The starting design was an antibody Fv modelled against a DUF4825 domain-containing protein from Cytobacillus, where it sat mostly on loops.

Target: MLSRKNFFILLLPFFLLFGCQGAEEEELFRYKGAYIGDNSAVGNILNETADSIDYFELKTEQEPYGLEVFYHEVNDGEALMKKQATVLFSLVRNVEWISFHVNGSETKVTRDEVNNWYEKDIAGVGSQKELEQLINSWN

Starting design: VH: QVQLVQSGAEVKKPGASVKVSCKAFGYTFTRNYMHWVRQAPGQGLEWVGWIGPYSGNTNYAQKFQGRVTMTRDTSISTAYMELSRLRSDDTAVYYCARELFPPAFMEIWGQGTMVTVSS VL: DIQMTQSPSSVSASVGDRVTIACRASESIGNQLNWYQQRPGKAPQLLIYAASKLHSGVPSRFSGSGSGTDFTLTINSLQPEDFATYYCQQDNSMPETFGGGTKLEIK

In silico complex, binder last:
Amino acid sequence: MLSRKNFFILLLPFFLLFGCQGAEEEELFRYKGAYIGDNSAVGNILNETADSIDYFELKTEQEPYGLEVFYHEVNDGEALMKKQATVLFSLVRNVEWISFHVNGSETKVTRDEVNNWYEKDIAGVGSQKELEQLINSWN
Amino acid sequence: QVQLVQSGAEVKKPGASVKVSCKAFGYTFTRNYMHWVRQAPGQGLEWVGWIGPYSGNTNYAQKFQGRVTMTRDTSISTAYMELSRLRSDDTAVYYCARELFPPAFMEIWGQGTMVTVSS
Amino acid sequence: DIQMTQSPSSVSASVGDRVTIACRASESIGNQLNWYQQRPGKAPQLLIYAASKLHSGVPSRFSGSGSGTDFTLTINSLQPEDFATYYCQQDNSMPETFGGGTKLEIK
């Protein structure tokens, strides 16, 4: 009865039918200001930015708050983790760390580390266009 | 001193709209989300929504979706809440409240604005 | 929406008493639970955030505890200024929701 069921419900009816057309989907910036404790919002962000999520767990029993994300097998886990960390730290409040479980390995990143990648506080993005610029800067 | 000062009491007829203002003093207005909370006479507190004054993005409780609009004017450090198609059960005191980031709790409250809807 | 159930709805007590107020969430909210005090005719004031952390300037006779779904506000050695209505509120997910309030009256 954990957070897994929330993101599976959102995946099945819509994205599986139109997965190849995901680039036409809703703007991620609509989630700006989401709370780390909100399973639905966090799950939507994760599922709209990756196809391979098995489940996730929110860690909000005490500060610092974070989440653990578990993936099915992934070919380019580093690129996936960088994208999802960028989006989560840009959009979600009060998250300080993310632990990514990919192909049997765990990689933990913090808000400070991700801000260092971009040399600024990425929680300061103010539009979808700015968010896309951050994501695409890895190309 | 950090302070939120709201516009004065309003009396409206059913079907009208009301726009309540909340002027911020003593802090950088764009750093903190602003919440709106209402309280009907003799009743508890009910969250209406918030606005992020930096980006202007909003989130509303479902029961107000389609009737409420939150805006802000950063040049005068003022947040606004407009509620349309008023009903008698919208009679309440409306508060603005500054969020202390993080987490999303309401630290500083305005004095409240009484909105009375009567035919 | 997360339902917040607060009990009791009112309590009558004397200066010097110890009072406890309970708040229950309909699903787990971690420690993301806040407590507010509202004196008659005034705006609410924050007392406690993150379930147990005292807001600046709040007297130490106030304390909060709990995690998950069950939370408690405790007032030790009640003072005359403590007679007010108390609300819990979750900030785990939107919409944010309040408990129904507990009115603390002087006996």

With each chain numbered sequentially, VH covered target K32, G33, R93 and N94 and reached out to G124 and G126. VL lay over target G37, D38 and the loop from T60 to Y65, and both chains met at target Y35. Every structure and binding effect here was computed, and none was measured. Each variant was made from the reference, the best design up to that point, and compared with it.

## VL E96I

In CDR-L3, VL E96 hydrogen-bonded to target Y35 and rested against it. With E96I in the sequence, predicted affinity was far lower. The variant could not be placed reliably on the target. Isoleucine's side chain cannot accept a hydrogen bond, so the tyrosine probably lost its polar partner.

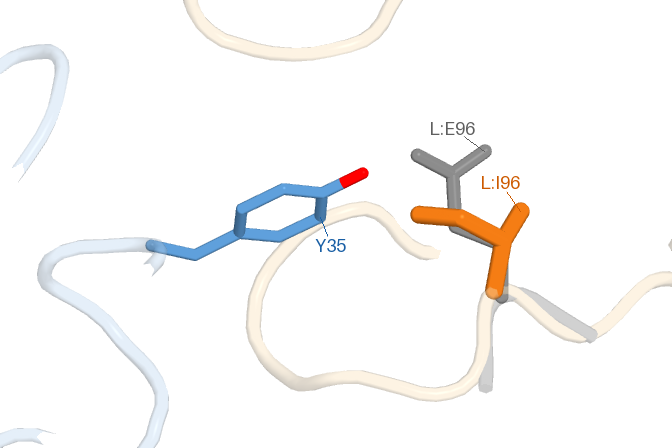
VL E96I laid onto the reference pose, with the old side chain in gray, the new one in orange and target Y35 in blue. Only one of the repeated predictions is pictured each time, with dashes for its possible hydrogen bonds; some don't hold up in repeat predictions, and the text doesn't count them.

## VH Y33V

Y33V replaced a CDR-H1 tyrosine that lay against target R93. Of the two designs, the reference was by far the better predicted binder. No dependable pose emerged for the variant. An aromatic ring offers arginine a broad, electron-rich face, which valine likely could not replace.

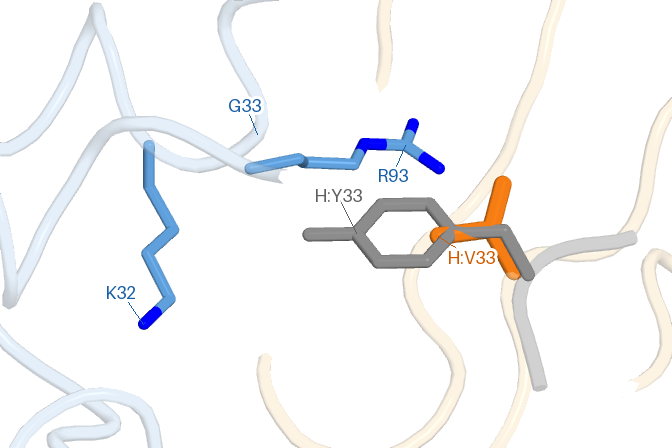
VH Y33V laid onto the reference pose, beside target K32, G33 and R93.

## VL E96N

E96N gave target Y35 a shorter, neutral partner in place of glutamate. The variant's predicted grip was looser than before. Its placement was uncertain, but the milder loss than with isoleucine suggested that polarity helped, while glutamate's reach or charge also mattered.

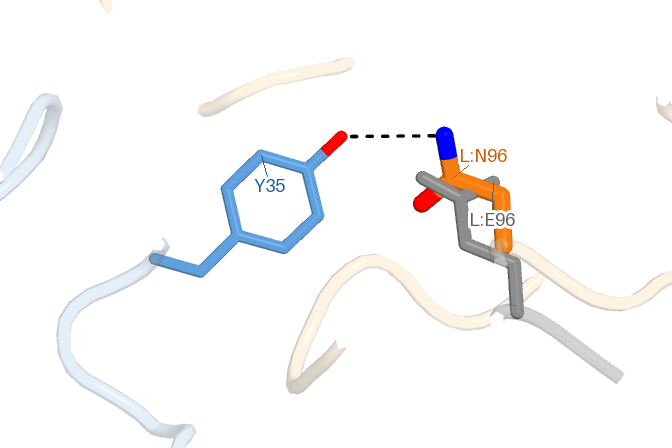
VL E96N beside target Y35.

## VH F101Y

F101Y added a hydroxyl to a CDR-H3 ring that had no consistent target contact. With this substitution, computed affinity rose, and the variant became the reference. The tyrosine hydrogen-bonded to target R111, which phenylalanine's side chain could not do. That bond plausibly outweighed the contact lost between VH Y54 and target G124.

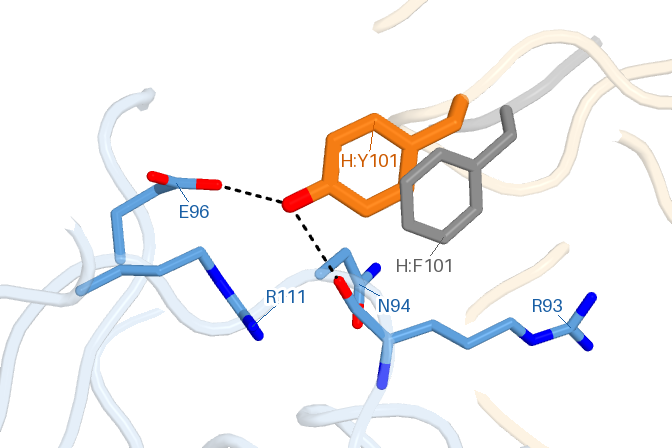
VH F101Y with target R93, N94, E96 and R111.

## VL N92K

VL N92 in CDR-L3 nestled against target G37, hydrogen-bonded to its backbone and shared a backbone-to-backbone bond with target D38. Between the reference and N92K, the prediction strongly favored the reference. The variant had no trustworthy pose. A long, charged lysine was probably a poor stand-in for a compact amide so close to the target's main chain.

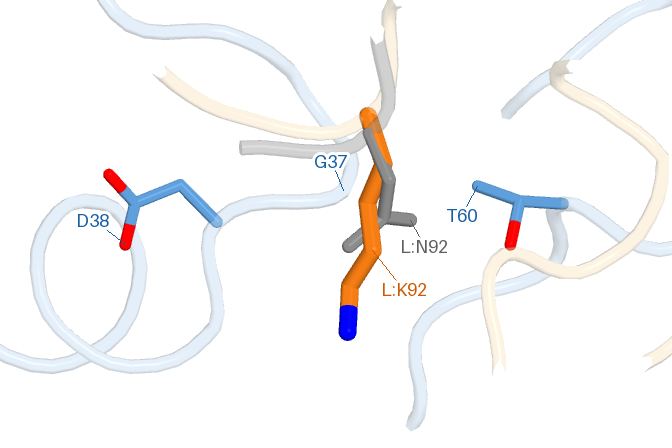
VL N92K with target G37, D38 and T60.

## VH Y33H

Y33H put a smaller, more polar ring where tyrosine now touched both G33 and R93 of the target. The modelled hold was much looser. No clear binding geometry emerged, but aromatic character alone seemed insufficient, perhaps because histidine offered too little surface.

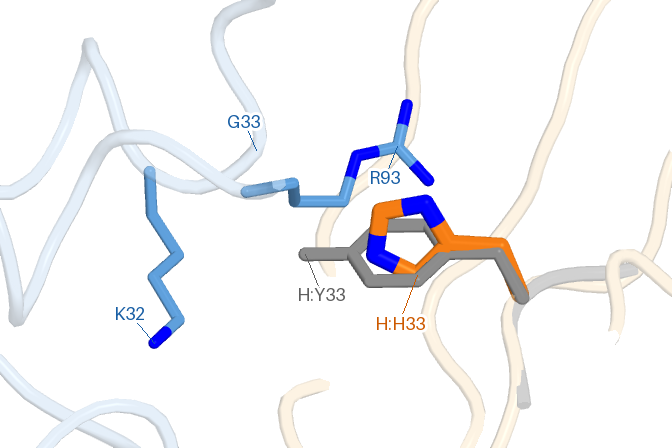
VH Y33H laid onto the reference pose, near target K32, G33 and R93.

## VH A104L

VH A104 in CDR-H3 touched target Y35. Once A104L was in place, predicted affinity was higher, and the substitution was carried forward. Leucine kept that contact and also reached target R93 and N94, although VH P102 no longer touched the latter. The larger side chain likely filled space that alanine had left open.

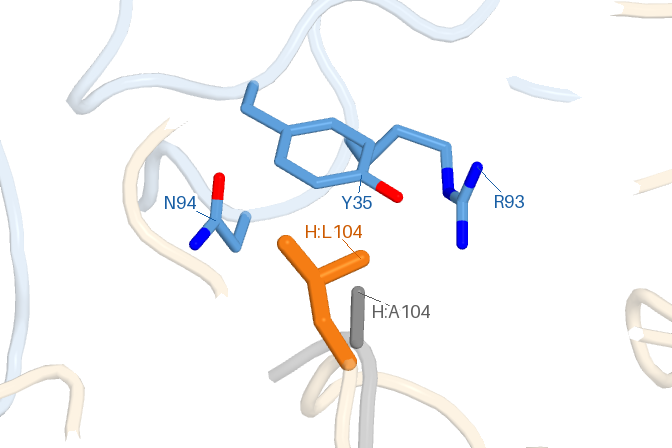
VH A104L among target Y35, R93 and N94.

## VH Y33W

Y33W enlarged the ring lying against target R93. The better binder of the pair was predicted to be the reference. Tryptophan still met target R93, and both it and VH N57 gained contact with target K32. It cost less than valine or histidine had, suggesting that a broad ring suited this site and that tyrosine's shape or hydroxyl fitted best.

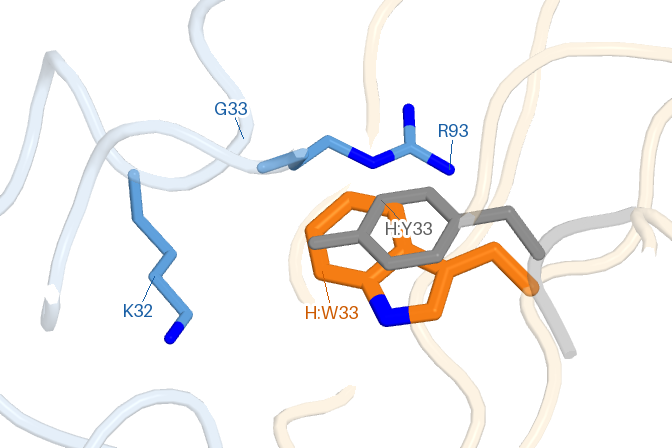
VH Y33W beside target K32, G33 and R93.

## VL N92E

N92E put an acid in place of the asparagine bonded to the backbone of target G37 and D38. The expected grip was far weaker than before. Glutamate still touched target G37, but those hydrogen bonds disappeared, as did the one from VL S67 to target E61. Since both charges fared badly, the extra length or the missing amide was a likelier cause than the sign of the charge.

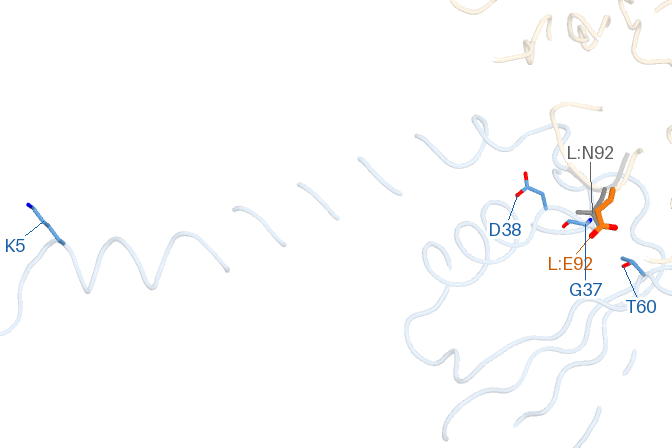
VL N92E with target K5, G37, D38 and T60.

## VL Q32L

VL Q32 in CDR-L1 leaned on target T60 and Y65. With Q32L, modelled affinity increased, making this variant the reference. Leucine touched the same residues, and VH N57 gained contact with target K32. A nonpolar side chain may have better suited the threonine methyl and tyrosine ring, sparing the cost of burying an amide.

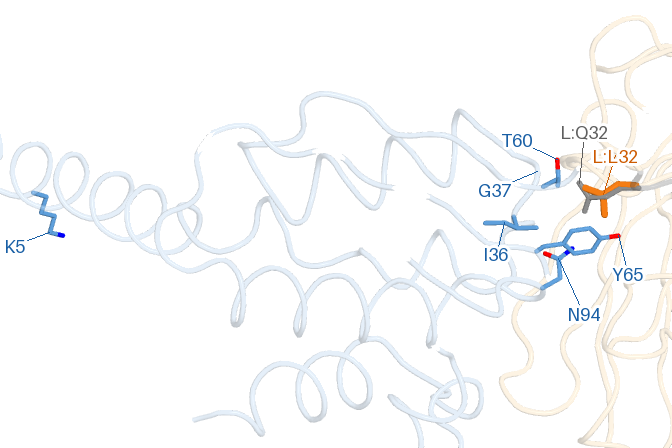
VL Q32L with target residues including G37, T60 and Y65.

## VH E99S

E99S replaced the CDR-H3 glutamate that formed a salt bridge with target R93. Of the two, the reference was computed to bind much better. The variant's position on the target was unresolved. Serine is short and uncharged, so loss of the salt bridge was the likely cause.

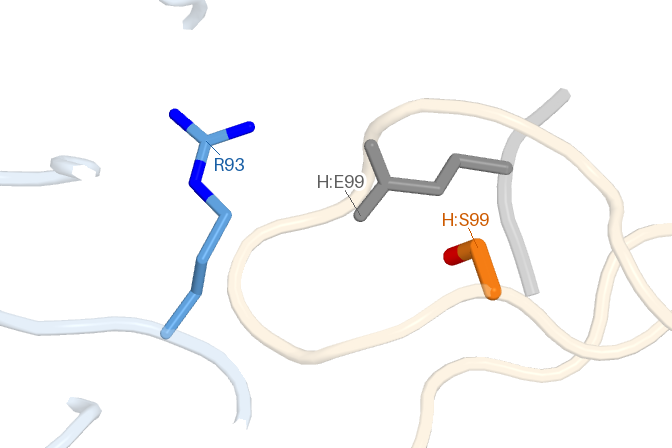
VH E99S beside target R93.

## VH F105A

F105A removed a CDR-H3 ring that made no lasting contact with the target. The predicted grip tightened, and the variant became the reference. Alanine made no lasting contact either, so the interface did not explain the gain.

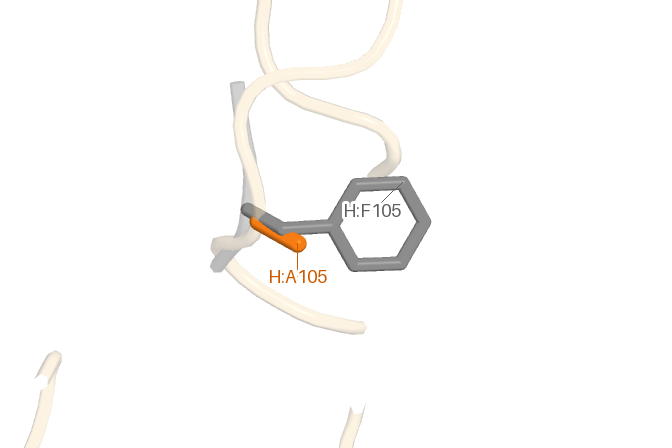
VH F105A, with no target residue near enough to be drawn.

## VL L32D

L32D placed a charge where leucine rested on target T60 and Y65. With it, predicted affinity fell sharply. Aspartate only grazed target G37, and the pose shifted, costing VH Y33, W50 and S55 their packing against target G33, Y35 and G126, respectively. The order of leucine over glutamine over aspartate suggested a site that preferred nonpolar surface.

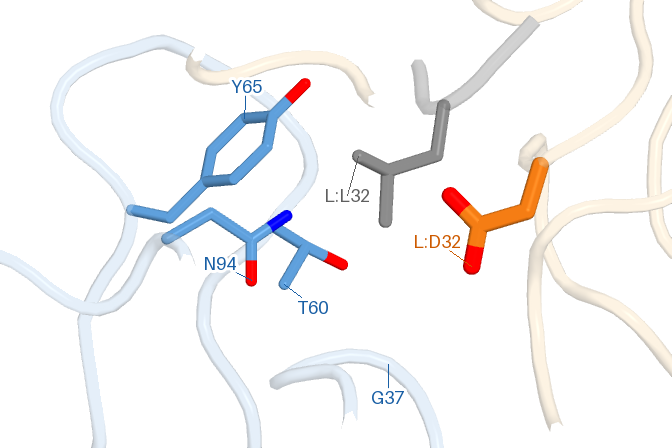
VL L32D with target G37, T60, Y65 and N94.

## VL G30N

G30N added a side chain to a CDR-L1 glycine that brushed target T60 and E61. The reference was the better predicted binder of the two. Asparagine made only glancing contact with target G37, L58 and T60, and the pose moved. Among other changes, VH Y101 gained a hydrogen bond to target E96, while VH N57 lost its bond to the backbone of target K32. Glycine's small size or backbone freedom may have allowed a better overall fit.

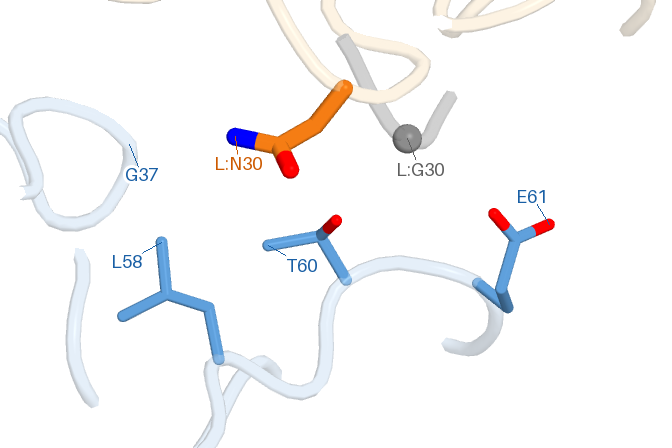
VL G30N with target G37, L58, T60 and E61.

## The overall picture

The best design carried VH F101Y, A104L and F105A together with VL Q32L. It was predicted to bind far better than the start, and its interface was modelled with confidence.

Final design: VH: QVQLVQSGAEVKKPGASVKVSCKAFGYTFTRNYMHWVRQAPGQGLEWVGWIGPYSGNTNYAQKFQGRVTMTRDTSISTAYMELSRLRSDDTAVYYCARELYPPLAMEIWGQGTMVTVSS VL: DIQMTQSPSSVSASVGDRVTIACRASESIGNLLNWYQQRPGKAPQLLIYAASKLHSGVPSRFSGSGSGTDFTLTINSLQPEDFATYYCQQDNSMPETFGGGTKLEIK

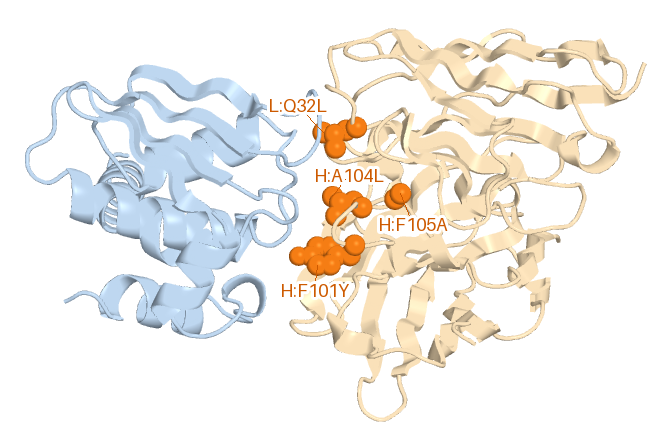
The final complex, with the target in pale blue, the binder in pale orange and side chains that differ from the start as orange spheres.

Around target R93, the predictions favored tyrosine at VH 33 and glutamate at VH 99, pairing a ring with a salt bridge. At target Y35, they favored glutamate at VL 96, hydrogen-bonding alongside VH W50, with leucine at VH 104 spanning the two sites. The target backbone at G37 and D38 was best served by asparagine at VL 92, and target T60 and Y65 by leucine at VL 32.

Tyrosine at VH 101 and alanine at VH 105 were also preferred, for less certain reasons: the tyrosine's bond to target R111 was not among the final contacts, and the alanine had no steady partner. The predictions argued against long, charged residues at VL 92, an acid at VL 32, added bulk at VL 30, a smaller or larger side chain at VH 33, and removing the acid from VH 99 or VL 96.